Client: Which surface does this antibody Fv cover on its target, a ribbon-helix-helix domain-containing protein from Alphaproteobacteria?

The target is MVRARLNACCVSRGPSARRSISTSIMPRMTRRPVKRSLTLRGHRTSVSLEDEFWTAFRDMAADRNMPINALAAEIDAERGADLGLASAIRLAILRHYRD

The starting binder is VH: QVQLVQSGAEVKKPGSSVKVSCKASGYTSDTGVISWVRQAPGQGLEYLGIILLAIGLTNYNEKFKGRVTITADKSTSTAYMELSSLRSEDTAVYYCARPLPPSLGRNTSMAVWGQGTMVTVSS VL: DVVMTQSPLSLPVTLGQPASISCRSSQSLLRSNGNTLLYWFQQRPGQSPRRLIYKASNRDSGVPDRFSGSGSGTDFTLKISRVEAEDVGVYYCMQSIEFPDTFGQGTKLEIK

Predicted structure:
Amino acid sequence: MVRARLNACCVSRGPSARRSISTSIMPRMTRRPVKRSLTLRGHRTSVSLEDEFWTAFRDMAADRNMPINALAAEIDAERGADLGLASAIRLAILRHYRD
Amino acid sequence: QVQLVQSGAEVKKPGSSVKVSCKASGYTSDTGVISWVRQAPGQGLEYLGIILLAIGLTNYNEKFKGRVTITADKSTSTAYMELSSLRSEDTAVYYCARPLPPSLGRNTSMAVWGQGTMVTVSS
Amino acid sequence: DVVMTQSPLSLPVTLGQPASISCRSSQSLLRSNGNTLLYWFQQRPGQSPRRLIYKASNRDSGVPDRFSGSGSGTDFTLKISRVEAEDVGVYYCMQSIEFPDTFGQGTKLEIK
């Protein structure tokens, strides 16, 4: 399910022993977007996503047994003309947990 | 049995804010979304927005952007919807709704609804 | 926004007779994974909405089998094979293909 040791500094998914003092917020976690690199159909691009949203996106890819770049390319191909990729990824995460 | 229990009815003046709570019970540790929908008296249903409880990811109907804020307290399994700068046309019953938890079958939108919270905006 | 149009808006029906409610969307509700993101809700007088049908044709647990949903693309139908007194209320279709979710105007079912 979760291959997401991506966010290893912040970590592991469940085991929040002493590292997780509050609900799941790490001491240095701000909810600021972080620039993430993606490769879509051979072309490098980037999106800005908060740590927890990026982790959820990687979890979604793992749930679907897909590489993260393939999932991003699928989302990019399906998004509307006026919707940026980061926004499309946020909506895809919401749809994944709704549908 | 999954239940969504909402806070009680409110009477507000124009220009003020209201915050409605929606507490999930009947299961543990389930991560999911809560959607908010309203219904003005004698009218249909109108979608306000959604939050993913585990991480606080939100999206709002643009009609209400700037006035609606949806938050969650994961430790109490409670979502909140706040509507600011209230107008008389915001008088409505406000509902929260969510999919079934994964343990109870396929996650799909708005399977479980709260009892509704009447918000009356009048001078 | 996707516009959902229901007809009729008022539906008087004799007990034991069938009822049919139409819902039409301004764009296809078919997602690329094959799911059709159309839902039907029943709201009895004084109650919260209750989901009847999800993904166009799937009946929720506990919903009587006299209720059925059908349709594809942009045209959808909710049918009640034999209307009972407890079926009185307002019925709404909803789409979730494109945010924000939007509802039809509602169809008020009454016993005549």
């Amino acid at each position: 399910m979760v291959r997401a040791r991506l966010n290893a500094c912040c970590v592991s998914r469940g085991p929040s022993a002493r590292r997780s003092i509050s609900t799941s917020i790490m001491p240095r976690m701000t909810r600021r977007p972080v620039k993430r690199s993606l490769t879509l159909r051979g072309h490098r691009t980037s999106v800005s996503l908060e740590d927890e949203f990026w982790t959820a996106f990687r979890d979604m890819a793992a749930d679907r047994n897909m590489p993260i770049n393939a999932l991003a390319a699928e989302i990019d191909a399906e998004r509307g003309a006026d919707l940026g990729l980061a926004s499309a990824i946020r909506l895809a995460i919401l749809r994944h947990y709704r549908d | 049995q999954v239940q969504l229990v909402q806070s009680g009815a409110e009477v507000k003046k124009p220009g003020s804010s209201v915050k409605v709570s929606c507490k999930a019970s009947g299961y543990t540790s389930d991560t999911g979304v809560i959607s908010w929908v309203r219904q003005a008296p004698g009218q249909g249903l109108e979608y306000l927005g959604i939050i993913l409880l585990a991480i606080g990811l939100t999206n709002y109907n643009e009609k209400f952007k700037g006035r609606v804020t949806i938050t969650a307290d994961k430790s109490t399994s409670t979502a909140y919807m706040e509507l600011s700068s209230l107008r008389s046309e915001d008088t409505a019953v406000y509902y929260c709704a969510r999919p079934l938890p994964p343990s109870l079958g396929r996650n799909t939108s708005m399977a479980v609804w709260g009892q509704g919270t009447m918000v009356t905006v009048s001078s | 926004d996707v516009v959902m149009t229901q007809s009729p808006l008022s539906l008087p029906v004799t007990l034991g007779q069938p009822a049919s409610i139409s819902c039409r969307s301004s764009q296809s509700l078919l997602r690329s994974n094959g799911n059709t993101l159309l839902y039907w809700f029943q709201q009895r007088p004084g109650q919260s909405p209750r989901r009847l049908i999800y993904k166009a044709s799937n009946r929720d647990s506990g919903v009587p089998d006299r209720f059925s949903g059908s349709g594809s693309g942009t045209d959808f139908t909710l049918k009640i094979s034999r209307v009972e007194a407890e079926d009185v209320g307002v019925y709404y279709c909803m789409q979730s293909i494109e945010f924000p979710d939007t509802f039809g105007q509602g169809t008020k079912l009454e016993i005549k």

Consultant: A largely helical one. I prefix binder residues H: or L: for heavy or light chain, leave target residues bare, and number each chain sequentially. CDR-H2 covers Glu52, Phe53 and a mostly hydrophobic face between Arg90 and Tyr97. The light chain reaches Glu78, Arg95 and Asp99, and both chains meet at Arg98. Every structure and binding effect here is computed, not measured.

Client: Would H:Leu57→Trp + H:Thr58→Gly be expected to bind better or worse than the start?

Consultant: Far worse, by prediction. H:Leu57 nestles among Phe53, Arg90, Ile93 and Leu94, while H:Thr58 grazes Leu94. The mutant cannot be placed reliably; tryptophan may crowd the patch, or glycine may loosen CDR-H2.

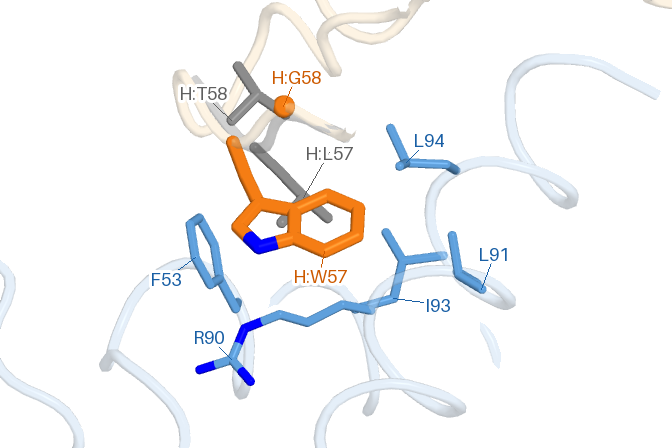
H:Leu57→Trp + H:Thr58→Gly overlaid on the earlier pose near Phe53 and Leu94, with old side chains gray, new ones orange and target residues blue. The close-ups each come from a single predicted structure, whose polar contacts are dashed; the text counts only contacts that most of the models share.

Client: Does predicted binding improve with H:Thr31→Asn + L:Ile97→Val?

Consultant: Yes, and this becomes the current lead. Neither residue at H:31 in CDR-H1 makes steady contact, and L:Val97 in CDR-L3 keeps the backbone hydrogen bond to Arg95. The binder shifts, H:Thr108 meets Asp99, and L:Arg31 moves its salt bridge from Asp99 to Glu78. The benefit may be indirect, and neither substitution can claim it alone.

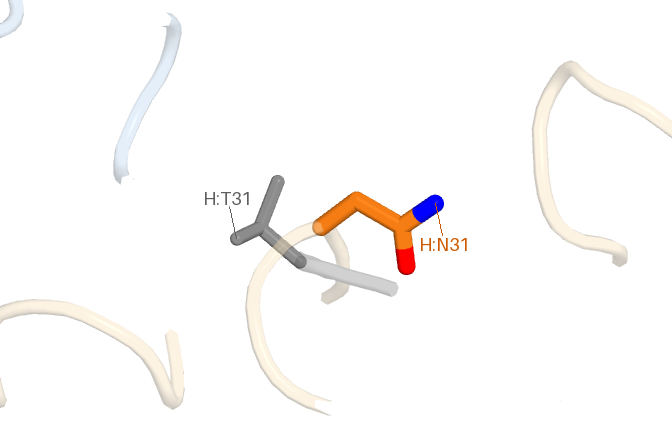
H:Thr31→Asn in the new pose, with no target residue close enough to draw.

Client: Is the binder improved by H:Ile55→Val + H:Arg106→Pro?

Consultant: It appears not; predicted binding falls sharply, with no dependable placement. H:Ile55 in CDR-H2 rests against Glu52 and Phe53, and valine offers less surface. H:Arg106 has no lasting contact, but proline could distort CDR-H3.

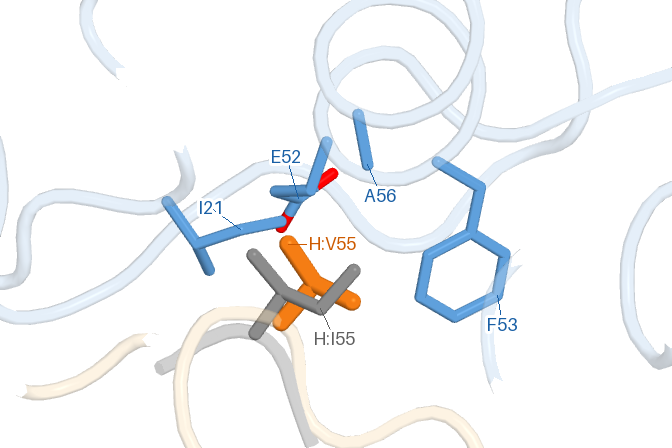
H:Ile55→Val overlaid on the earlier pose beside Glu52 and Phe53.

Client: Evaluate H:Gly56→Ser against the current lead.

Consultant: It probably outperforms it, and is carried forward. Glycine has no steady contact, whereas serine brushes the target's Arg31 in a shifted pose. So light a touch explains little; serine may restrain CDR-H2 between its hydrophobic neighbours.

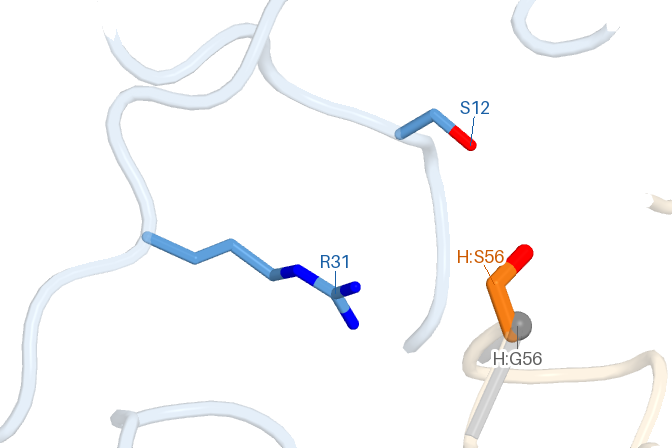
H:Gly56→Ser in the new pose near the target's Ser12 and Arg31.

Client: Would H:Ser56→Tyr + L:Ser32→Asp fare better or worse?

Consultant: Much worse in the prediction, which leaves the pose uncertain. L:Ser32 in CDR-L1 hydrogen-bonds to Glu78, so aspartate could set two negative charges together. Tyrosine may also be too bulky where H:Ser56 skims the target.

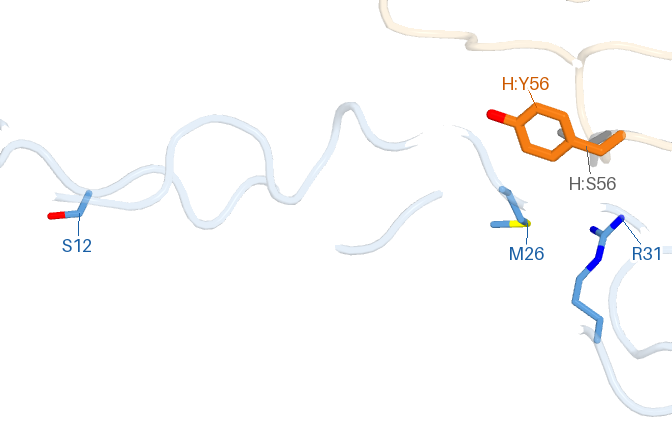
H:Ser56→Tyr with the target's Ser12, Met26 and Arg31.

Client: Is modelled binding better with H:Gly32→Ala + H:Pro99→Thr?

Consultant: Yes, and both join the current lead. H:32 still lacks steady contact, and H:Thr99 in CDR-H3 lies against Arg98 as proline does. The pose adjusts: H:Asn31 gains Tyr97, L:Leu37 gains Asp99 and L:Phe99 gains Leu91, though H:Ser109 loses its packing against Arg98. Together the substitutions may seat the loops better.

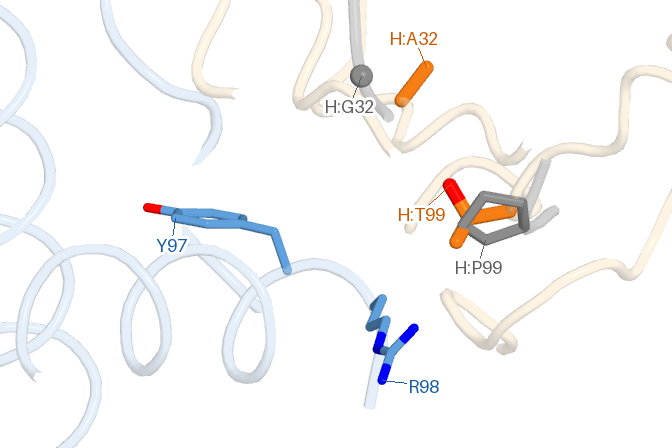
H:Gly32→Ala + H:Pro99→Thr in the new pose with Tyr97 and Arg98.

Client: Is H:Val33→Leu + H:Asn107→Phe an improvement?

Consultant: Apparently not; computed binding is far worse. H:Leu33 adds Leu94 to valine's contacts with Tyr97 and Arg98. H:Phe107 trades a hydrogen bond to the Tyr97 backbone for packing against Tyr97 and Arg98, and L:Phe99 loses Arg95. The extra bulk may crowd the site, or fail to repay the lost bond.

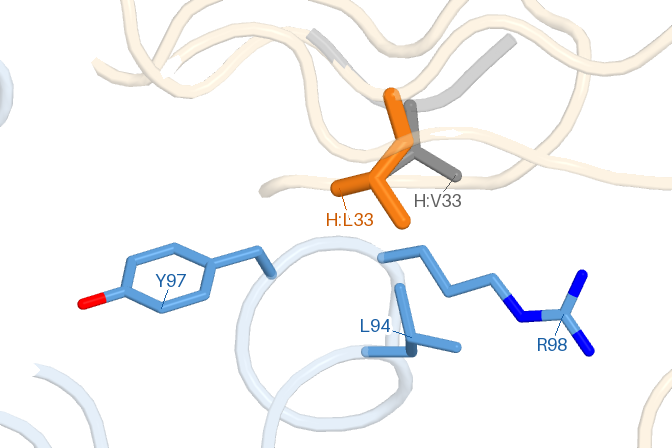
H:Val33→Leu beside Leu94, Tyr97 and Arg98.

Client: How does H:Ile55→Val + L:Phe99→Leu compare with the current lead?

Consultant: It probably underperforms. H:Val55 keeps Glu52 and Phe53, adding Ala56 and a backbone hydrogen bond to the target's Arg31. But L:Phe99 spans Leu91, Leu94, Arg95 and Arg98, whereas leucine reaches only Leu91. As the pose moves, H:Asn59 loses Leu91 and L:Ser96 its backbone bond to Arg98. These losses plausibly outweigh the gains.

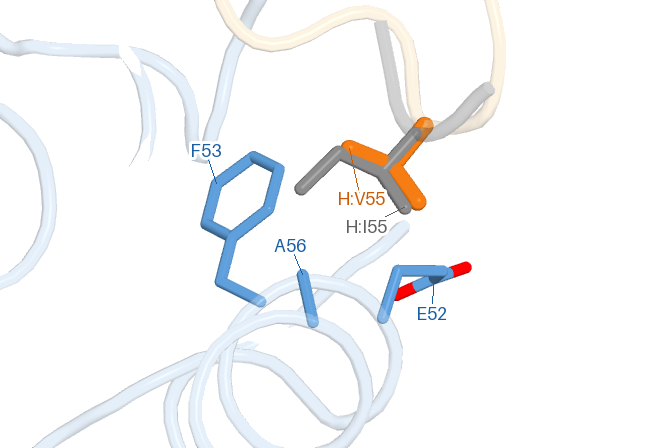
H:Ile55→Val in the new pose with Glu52, Phe53 and Ala56.

Client: Would H:Leu57→Phe + L:Asp101→Gln do better or worse?

Consultant: The prediction is far worse, with no trustworthy pose. Neutral glutamine cannot preserve the salt bridge from L:Asp101 to Arg98, and a rigid ring may not fit leucine's place between Phe53 and Leu94.

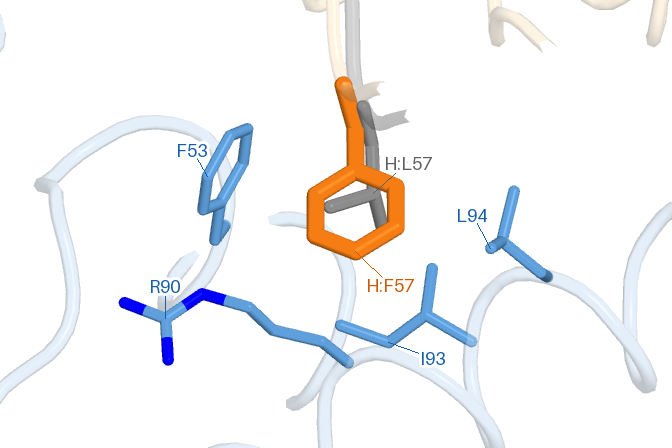
H:Leu57→Phe overlaid on the earlier pose among Phe53, Arg90, Ile93 and Leu94.

Client: Does H:Ile55→Val + H:Thr99→Phe strengthen predicted binding?

Consultant: No, it weakens it greatly, and the arrangement is unresolved. Phenylalanine may be too large for threonine's spot against Arg98, while valine trims the side chain facing Phe53. Valine is never tried alone, so its share is unclear.

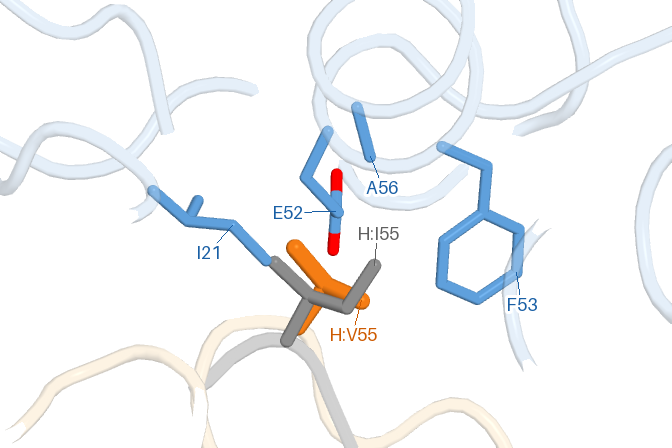
H:Ile55→Val overlaid on the earlier pose near Ile21, Glu52 and Phe53.

Client: Is the binder improved by H:Leu57→Trp + L:Asp101→Trp?

Consultant: It appears not; expected binding drops steeply, and no convincing complex emerges. One large ring replaces the leucine by Phe53, and another removes the charge paired with Arg98. Either could be responsible.

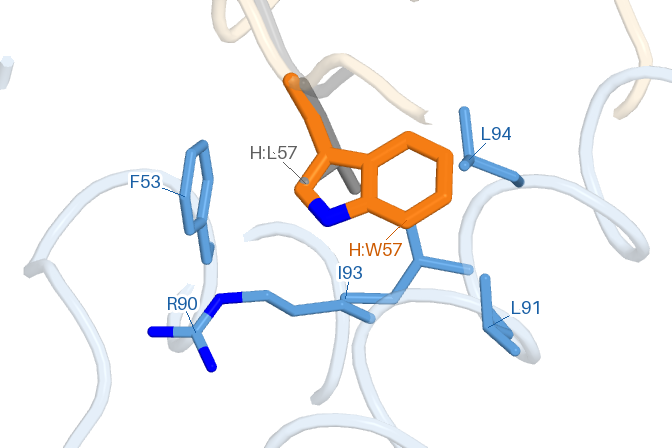
H:Leu57→Trp overlaid on the earlier pose by Phe53, Arg90 and Leu94.

Client: Assess H:Asn31→Ser + H:Ser109→Gln.

Consultant: It probably falls short of the current lead. There, H:Asn31 hydrogen-bonds to the backbones of Arg19 and Ile21 and touches Ser20, Ile21 and Tyr97. The shorter serine retains only Tyr97. H:Gln109 keeps its backbone bond to Arg98 and adds packing and another hydrogen bond there, seemingly too little to offset releasing the target's loop.

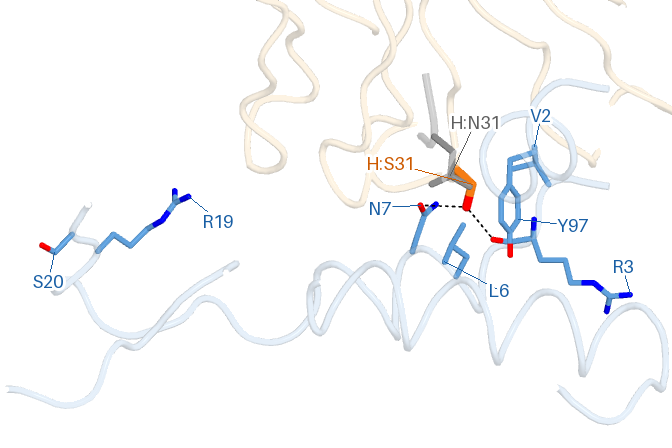
H:Asn31→Ser near Arg19, Ser20 and Tyr97.

Client: Would L:Leu37→Met come out better or worse?

Consultant: Neither; predicted binding is about the same, so leucine stays. Both side chains reach Asp99 from CDR-L1, suggesting that either hydrophobic shape serves. A new backbone hydrogen bond from H:Ile55 to the target's Arg31 brings no evident benefit.

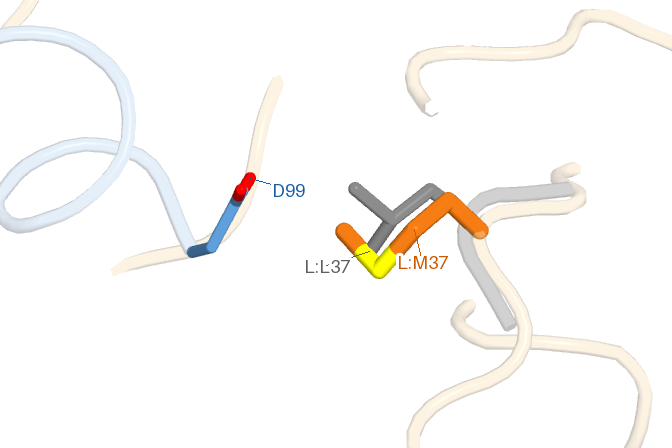
L:Leu37→Met beside Asp99.

Client: Does computed binding improve with H:Ser56→Arg + L:Asp101→Gln?

Consultant: No, it is far worse. H:Ser56 now just grazes Phe53, and arginine finds no steady partner. L:Gln101 still touches Arg98 but loses the salt bridge, while L:Ser96 gains a hydrogen bond there. The missing charge is a likely cause, though it is not isolated.

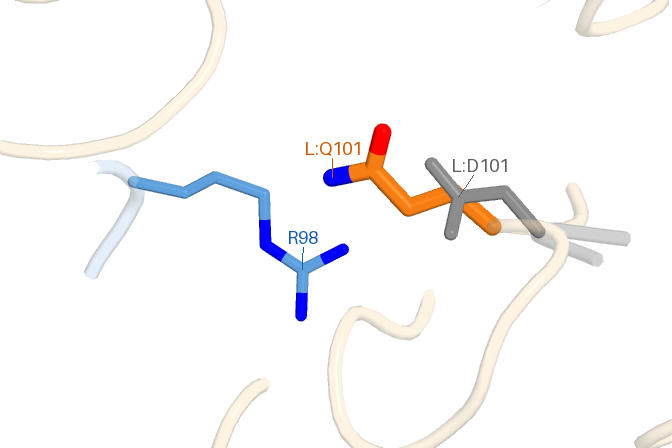
L:Asp101→Gln beside Arg98.

Client: Is H:Ile55→Asn + L:Ser32→Ala an improvement?

Consultant: Apparently not; it is predicted to bind much worse, with no settled pose. Asparagine puts a polar amide where isoleucine meets Glu52 and Phe53. Alanine removes the hydroxyl of L:Ser32, whose contact with Glu78 is by now faint.

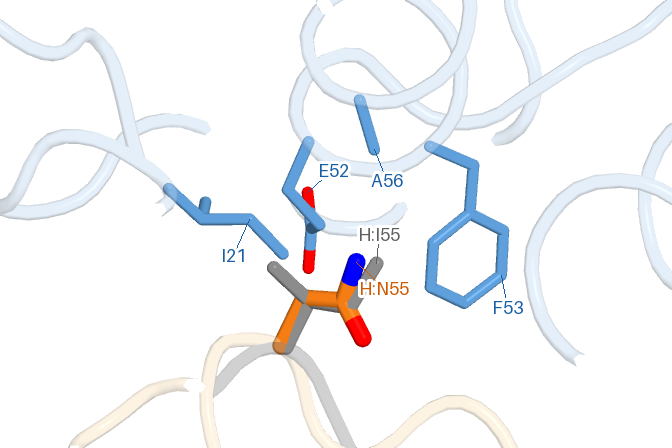
H:Ile55→Asn overlaid on the earlier pose near Glu52 and Phe53.

Client: Evaluate L:Lys55→Arg + L:Phe99→His.

Consultant: It probably underperforms the current lead. L:Arg55 in CDR-L2 preserves the hydrogen bond to the Asp99 backbone. The smaller, more polar L:His99 merely brushes Arg95, giving up phenylalanine's broad coverage, and L:Ser96 loses its backbone bond to Arg98. New hydrogen bonds from H:Ser109 to Arg98 and a salt bridge from L:Arg31 to Glu78 seem not to compensate.

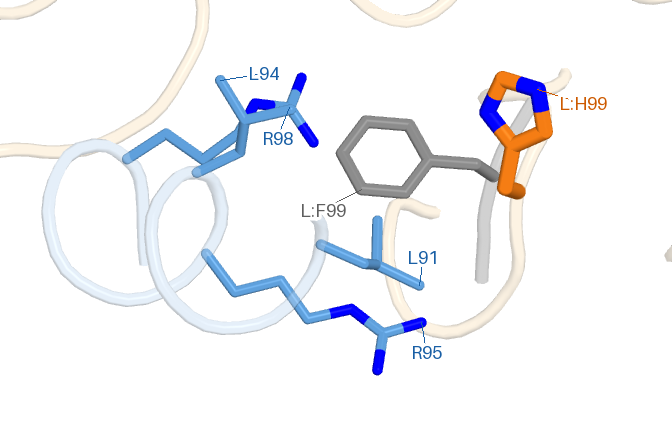
L:Phe99→His with Leu91, Leu94, Arg95 and Arg98.

Client: Would H:Ile55→Gln do better or worse?

Consultant: Far worse, as modelled, and its position on the target is uncertain. This substitution stands alone, so the loss belongs to H:55. The surface at Glu52 and Phe53 presumably suits a compact hydrocarbon better than a flexible amide.

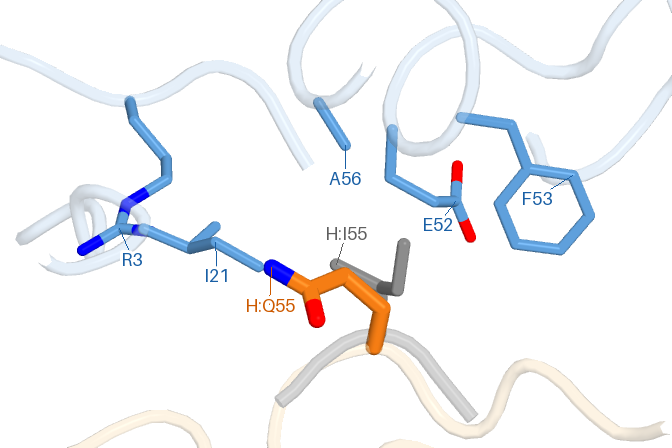
H:Ile55→Gln overlaid on the earlier pose by Glu52, Phe53 and Ala56.

Client: Is predicted binding better with H:Ile55→Met + H:Leu57→Phe?

Consultant: No, far worse. H:Met55 keeps Phe53 but exchanges Glu52 for Ala56 and Ile93, while H:Phe57 loses Ile93. The binder shifts, and although H:Val33 gains Leu94, L:Phe99 loses Leu91, Leu94 and Arg95. Reshaping CDR-H2 may lever CDR-L3 off the helix, so hydrophobicity alone seems insufficient.

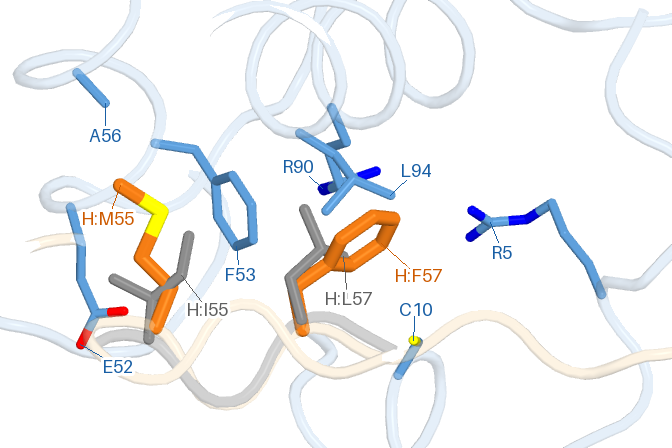
H:Ile55→Met + H:Leu57→Phe in the new pose with Phe53, Ala56, Arg90 and Leu94.

Client: Which design is best overall?

Consultant: The one carrying H:Thr31→Asn + H:Gly32→Ala + H:Gly56→Ser + H:Pro99→Thr + L:Ile97→Val. It is predicted to bind far better than the start, with a confidently modelled interface.

Its sequence is VH: QVQLVQSGAEVKKPGSSVKVSCKASGYTSDNAVISWVRQAPGQGLEYLGIILLAISLTNYNEKFKGRVTITADKSTSTAYMELSSLRSEDTAVYYCARTLPPSLGRNTSMAVWGQGTMVTVSS VL: DVVMTQSPLSLPVTLGQPASISCRSSQSLLRSNGNTLLYWFQQRPGQSPRRLIYKASNRDSGVPDRFSGSGSGTDFTLKISRVEAEDVGVYYCMQSVEFPDTFGQGTKLEIK

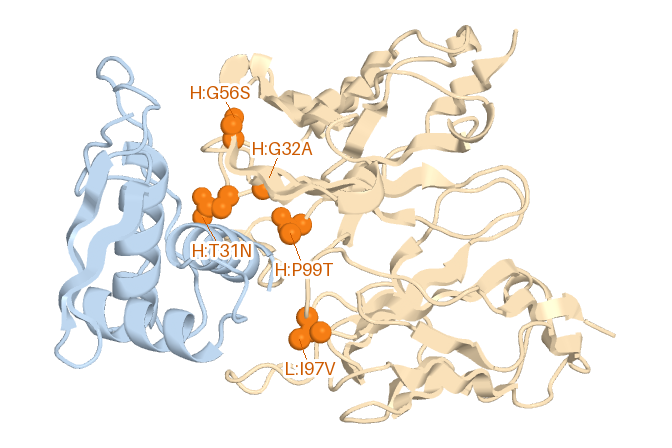
The whole final complex, target pale blue and binder pale orange, with side chains that differ from the start as orange spheres.

Client: What does this target want from a binder?

Consultant: The predictions favor branched aliphatic side chains at H:Ile55 and H:Leu57 against Phe53 and its neighbours, and a nonpolar ring at L:Phe99 across Leu91, Leu94 and Arg95. Around Arg98 they favor a negative charge at L:Asp101, compact residues at H:Val33 and H:Thr99, and backbone hydrogen bonds from H:Ser109 and L:Ser96. The amides of H:Asn31 and H:Asn107 suit exposed target backbone, and a small serine suits H:56, the only gain traced to a single substitution.

They disfavor aromatics at H:57, polar amides at H:55, bulk at H:56 or H:99, an acid facing Glu78, and leaving Arg98 without its countercharge. Most of those warnings come from paired substitutions, so they are less certain than the case against glutamine at H:55.